User: The target is an RGS domain-containing protein from Actinopterygii, possibly just one domain: MESENSLEVPERSGRPTPHEAQEWGRSLEALLSHHNGIQAFRSFLRSEFSEENIEFWVACQDYRATKSAAKVVPKARKIYSEYISIQAPKEINLDSQTREAITHSLAHPTMCCFNAAQRRVYSLMEKDSYPRFLKSQMYQDLIGSGQR

The starting antibody Fv, numbered sequentially along each chain, is: VH: DVQLQESGPSLVKPSQTLSLTCSVTGDSISKGLWSWIRKFPGNRLEYMGYVKSTGKTHYNPSLKSRISITRDTSKNQYYLDLNSVTTEDTATYYCANSNARYWGQGTLVTVSA VL: DIVLTQSPATLSVTPGNSVSLSCRASQSVGNYLHWYQQKSHESPRLLIKYASTLESGIPSRFRGRGRGTRFRLSINSVETEDFGMYFCQQSETRTLTFGGGTKLEIK

Expert: All structures and binding effects here are model predictions, so experiments might show otherwise.

User: The first trial makes H:K56->P and H:S98->Q, where H: and L: mark the binder's heavy and light chains and target residues go unprefixed. Might this variant be expected to bind more poorly?

Expert: Yes, poorer binding is expected. H:K56 hydrogen-bonds to the backbone of E91, which proline cannot do, while H:S98 only grazes E48. The variant has no reliable pose to show which change matters, and the starting design remains the incumbent.

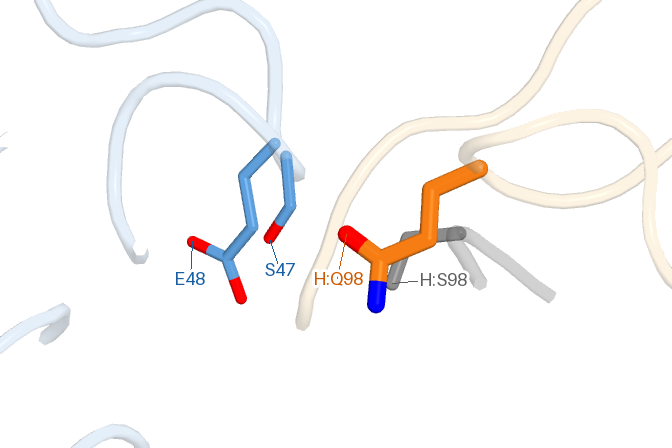
H:S98->Q is shown near S47 and E48, with the old side chain gray, the new one orange and target residues blue. Only one of the repeated predictions is pictured each time, with dashes for its possible hydrogen bonds; the text goes by what most predictions agree on, which may be fewer bonds.

User: Would H:S98->H with L:R94->L be a step backward?

Expert: Yes, predicted binding worsens greatly. L:R94 lies against F49, hydrogen-bonds to its backbone and forms salt bridges with E51 and E52. Leucine cannot supply those polar contacts, a plausible cost, though the new pose is uncertain and the histidine may contribute.

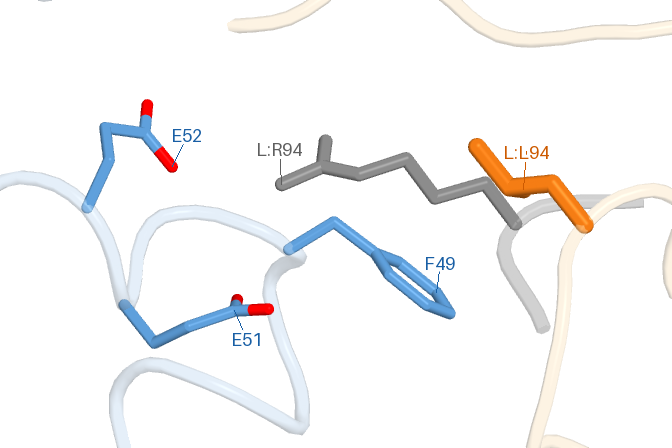
L:R94->L is overlaid on the earlier pose beside F49, E51 and E52.

User: Determine whether H:Y50->N with L:R94->V retains, exceeds or falls short of the incumbent's binding.

Expert: It is predicted to fall far short. Both original side chains press against F49. The variant cannot be placed reliably, but smaller replacements probably leave that ring less covered, and valine has no charge to offer E51 and E52.

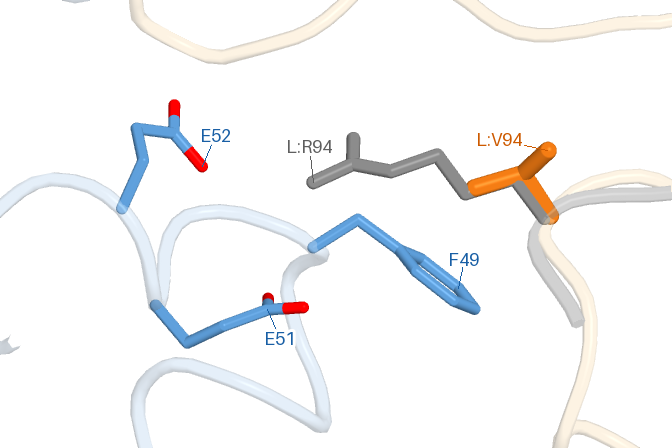
L:R94->V is overlaid on the earlier pose near F49, E51 and E52.

User: Is binding lower or higher after H:L33->Y and L:R94->W?

Expert: Much lower, by prediction. H:L33 rests against E48 and F49, where tyrosine may be too bulky. Tryptophan is large but cannot replace arginine's salt bridges. No dependable pose emerges to test either idea.

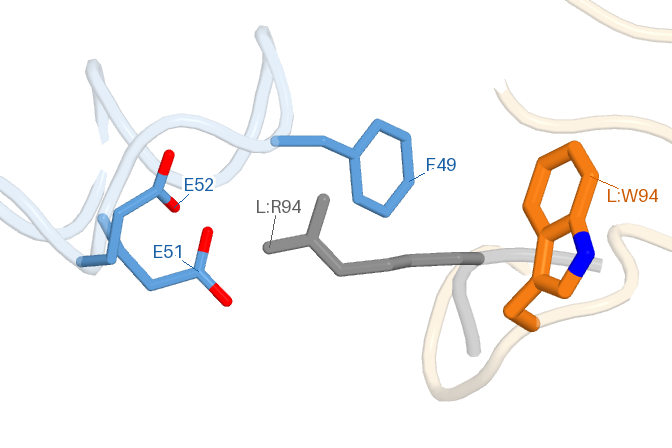
L:R94->W is laid onto the earlier pose with F49, E51 and E52.

User: Might H:L33->N with H:S53->G be expected to bind more poorly?

Expert: Yes, far poorer binding is expected. Glycine removes the H:S53 hydroxyl that hydrogen-bonds to D128, and asparagine puts a polar amide where leucine meets E48 and F49. Either could hurt, and the new arrangement is unresolved.

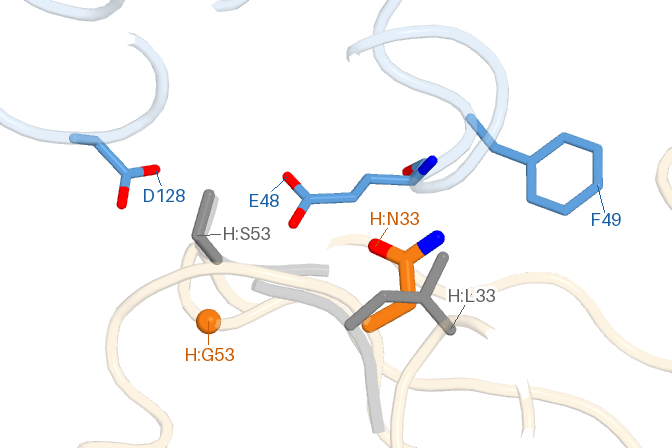
H:L33->N and H:S53->G are overlaid on the earlier pose with E48, F49 and D128.

User: Would L:K49->S with L:E92->D be a step backward?

Expert: No, a predicted step forward, and this becomes the incumbent. Framework residue L:K49 only brushes Q137, and serine makes no steady contact. The shorter L:D92 keeps the salt bridge to R46, though not the backbone hydrogen bond in this model.

The pose shifts: the H:G32 backbone gains a hydrogen bond to D128, L:Y50 gains packing and a hydrogen bond with S47, and L:R94 loses its salt bridge to E52. The benefit may come from this reseating, which cannot be credited to either change alone.

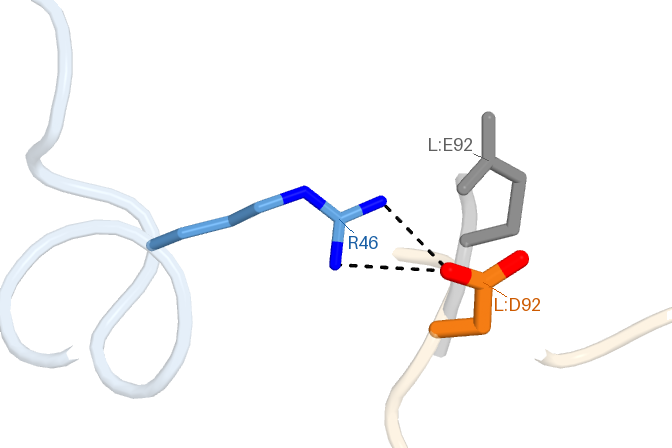
L:E92->D is shown beside R46.

User: Does a variant with H:I29->V, H:S30->G and H:K31->R retain, exceed or fall short of the incumbent's binding?

Expert: It is predicted to exceed it, and all three changes carry forward. Positions H:29 and H:30 make no lasting target contact before or after. H:R31 leans on D128 as the lysine does, but lacks its hydrogen bond to the K127 backbone. These contacts do not explain the gain.

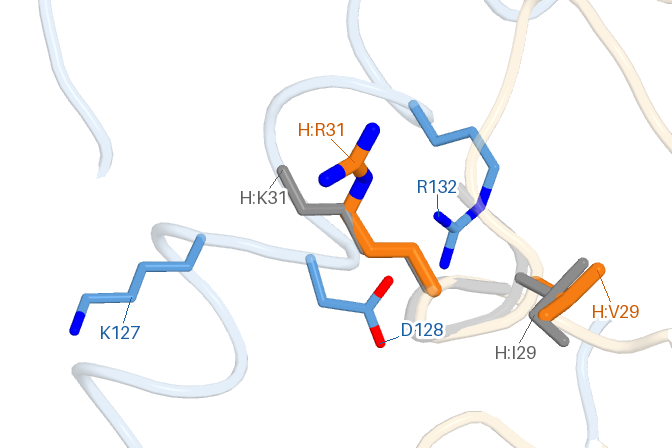
H:K31->R and H:I29->V are shown with K127, D128 and R132.

User: Is binding lower or higher after H:R31->F and L:Y32->F?

Expert: Neither; predicted binding is essentially the same, so the incumbent stays. H:F31 touches K127 as well as D128, while L:F32 keeps the packing against R46 but loses tyrosine's hydrogen bond to it. Either the lost charge and hydroxyl matter little, or gains and losses cancel.

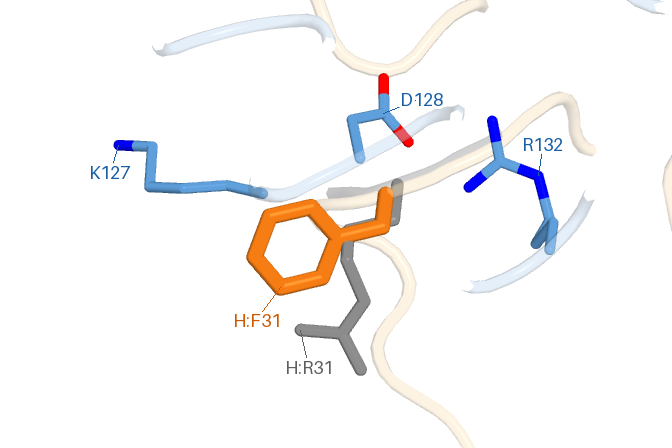
H:R31->F is shown near K127, D128 and R132.

User: Might H:G32->Q, H:S53->R and L:D92->E together be expected to weaken binding?

Expert: Yes, much weaker binding is expected. H:G32 and H:S53 are small residues that both hydrogen-bond to D128, so long replacements may crowd it despite arginine's complementary charge. L:E92 restores the longer acid at the position facing R46. Without a trustworthy pose, the cause stays uncertain.

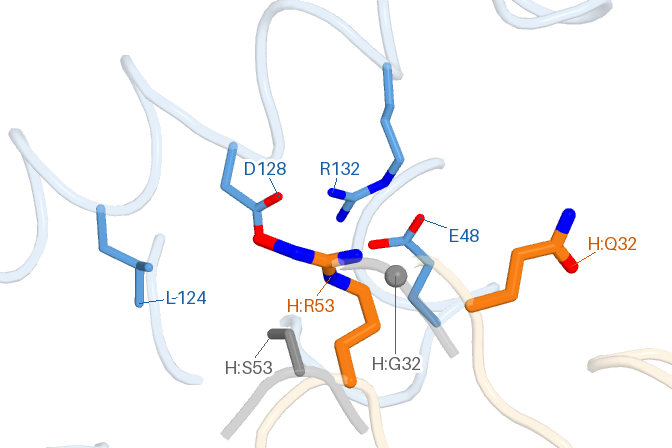
H:S53->R and H:G32->Q are shown with E48, L124, D128 and R132.

User: Would H:S98->E with L:T53->Y be a step backward?

Expert: No, the prediction is more like standing still, and neither change is kept. In the incumbent, H:S98 touches and hydrogen-bonds to E48. Glutamate gains a salt bridge to R132 but puts a negative charge against E48. L:Y53 packs against Q137 and D141, which threonine only skims, and hydrogen-bonds to D141. Repulsion may offset the added contacts.

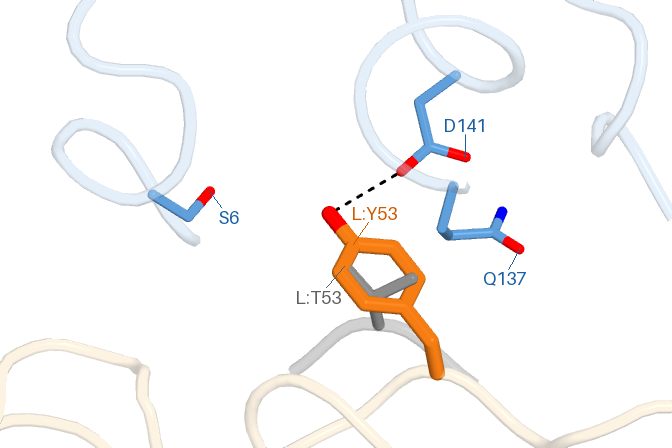
L:T53->Y is shown with S6, Q137 and D141.

User: Determine whether the variant with H:R31->Y, L:D92->R and L:R94->T retains, exceeds or falls short of the incumbent's binding.

Expert: It falls far short in the prediction. The charge reversal at L:92 replaces the salt bridge to R46 with likely repulsion, and threonine probably cannot reach F49 as L:R94 does. H:R31 contacts D128, but an aromatic there seems tolerable in the earlier phenylalanine trial. That points toward the light-chain changes, though no reliable pose confirms it.

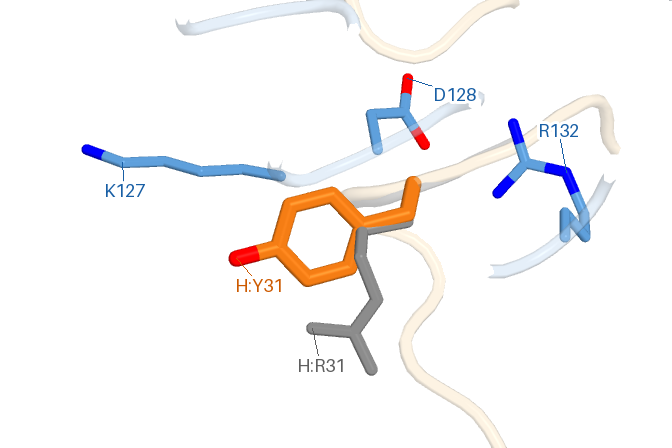
H:R31->Y is overlaid on the earlier pose near K127, D128 and R132.

User: Is binding lower or higher after H:S98->L and H:A100->P?

Expert: Predicted binding is much higher, making this the incumbent. In CDR-H3, H:L98 trades serine's contacts with E48 for packing against F49, and elsewhere L:Y32 gains contact with S47. Position H:100 has no steady target contact with either residue. Leucine plausibly helps bury the hydrophobic ring while proline may stiffen the loop, but the trial does not separate them.

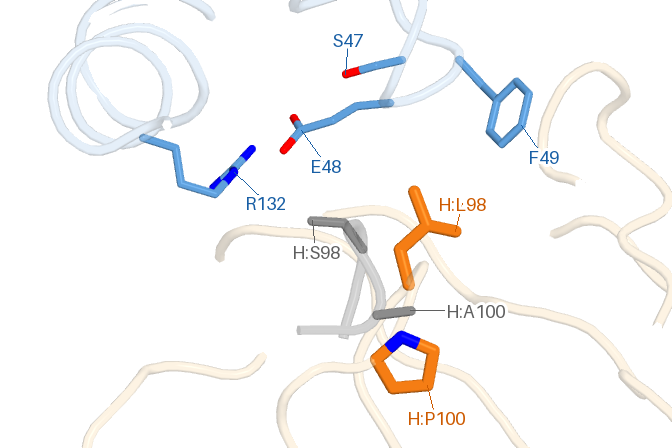
H:S98->L and H:A100->P are shown with S47, E48, F49 and R132.

User: Might a variant with H:Y50->G, L:Y32->S and L:Y50->A be expected to bind more poorly?

Expert: Yes, far poorer binding is expected. H:Y50 lies against F49, L:Y32 against R46 and S47, and L:Y50 against S47. The variant has no convincing pose, but removing three aromatic rings probably strips away much of the contact surface.

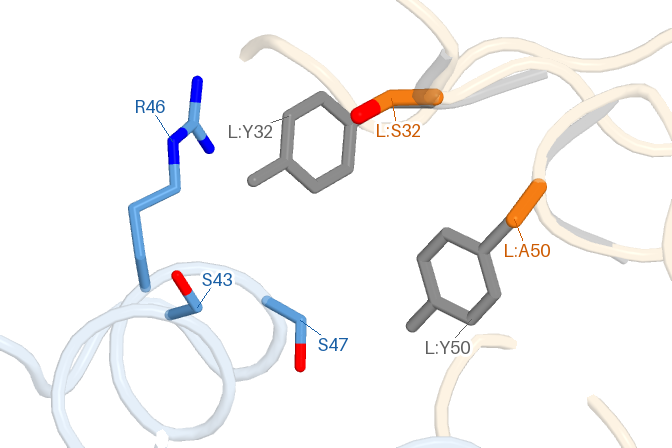
L:Y32->S and L:Y50->A are laid onto the earlier pose with S43, R46 and S47.

User: Would H:G32->F with L:S91->Y be a step backward?

Expert: Yes, modelled binding worsens sharply. H:G32 brings its backbone up to D128, and L:S91 sits at the fringe of R46 and F49. There may be no room for a ring at one or both sites, although the variant's placement is uncertain.

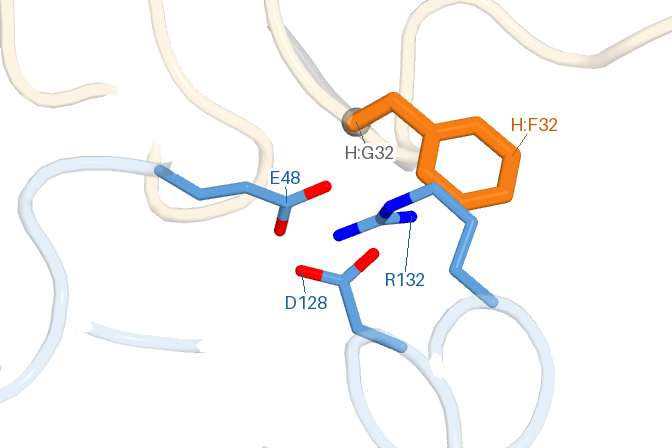
H:G32->F is overlaid on the earlier pose beside E48, D128 and R132.

User: Does H:L33->Y with L:L96->V retain, exceed or fall short of the incumbent's binding?

Expert: It is computed to fall far short. H:Y33 keeps leucine's contact with E48 and adds a hydrogen bond to its backbone, and L:V96 still touches F49. However, the pose shifts and H:K52 loses its hydrogen bond to the F49 backbone. A disturbed fit around F49 may outweigh the new bond.

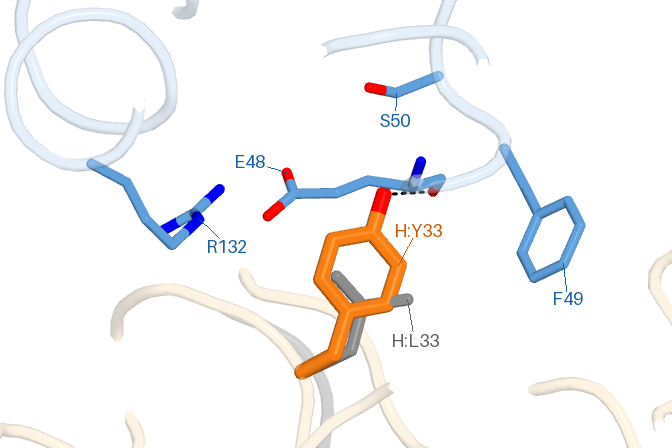
H:L33->Y is shown with E48, F49, S50 and R132.

User: Is binding lower or higher after H:S53->N and L:T93->F?

Expert: Lower, by prediction, so the incumbent stands. H:N53 keeps serine's hydrogen bond to D128 and adds packing, while L:F93, like threonine, hardly reaches F49. The contacts leave the decline unexplained.

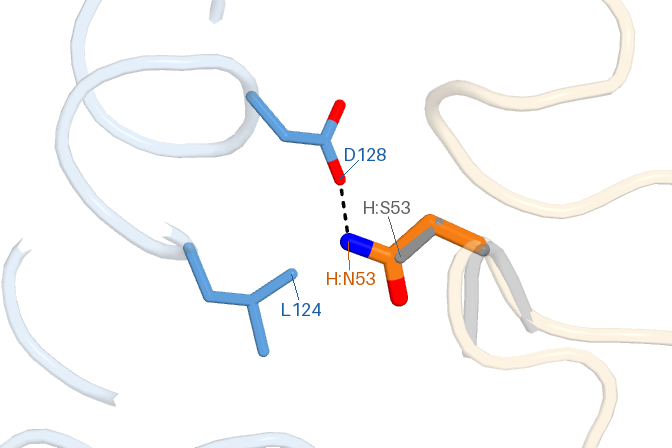
H:S53->N is shown beside L124 and D128.

User: Which design is best overall, and what does this target want from a binder?

Expert: The best carries H:I29->V, H:S30->G, H:K31->R, H:S98->L, H:A100->P, L:K49->S and L:E92->D. It has a confidently modelled interface and is predicted to bind far better than the start.

Its sequence is: VH: DVQLQESGPSLVKPSQTLSLTCSVTGDSVGRGLWSWIRKFPGNRLEYMGYVKSTGKTHYNPSLKSRISITRDTSKNQYYLDLNSVTTEDTATYYCANLNPRYWGQGTLVTVSA VL: DIVLTQSPATLSVTPGNSVSLSCRASQSVGNYLHWYQQKSHESPRLLISYASTLESGIPSRFRGRGRGTRFRLSINSVETEDFGMYFCQQSDTRTLTFGGGTKLEIK

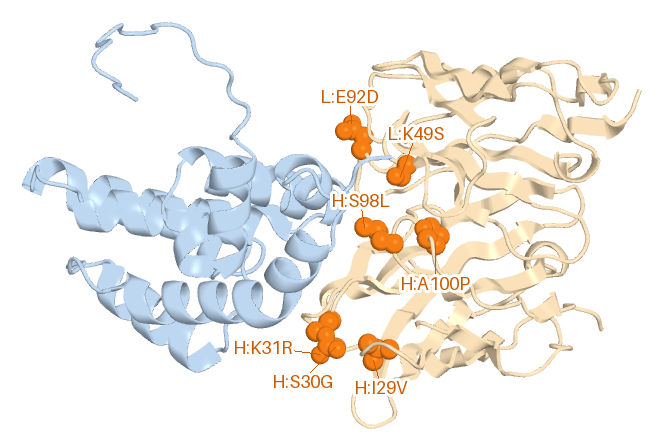
The whole final complex shows the target in pale blue and the binder in pale orange, with side chains that differ from the start as orange spheres.

The predictions favor surrounding F49 with hydrophobic side chains, namely H:Y50, H:L98 and L:L96, with H:L33 against neighboring E48. Long, positive H:K52 and L:R94 hydrogen-bond to the F49 backbone and pair with E52. On one flank, the favored arrangement has an acid, L:D92, for R46 and aromatic rings at L:32 and L:50 over R46 and S47. On the other, small H:G32 and H:S53 hydrogen-bond to D128, while H:T54 rests against N93 and L124.

The predictions disfavor variants that replace L:R94, reverse the charge at L:92, strip the contacting rings, or add bulk at H:32, H:33, H:53 or L:91. Every trial combines changes, so each warning about a single position is an inference. Overall, they favor a close fit around F49 over simply adding contacts at the edges.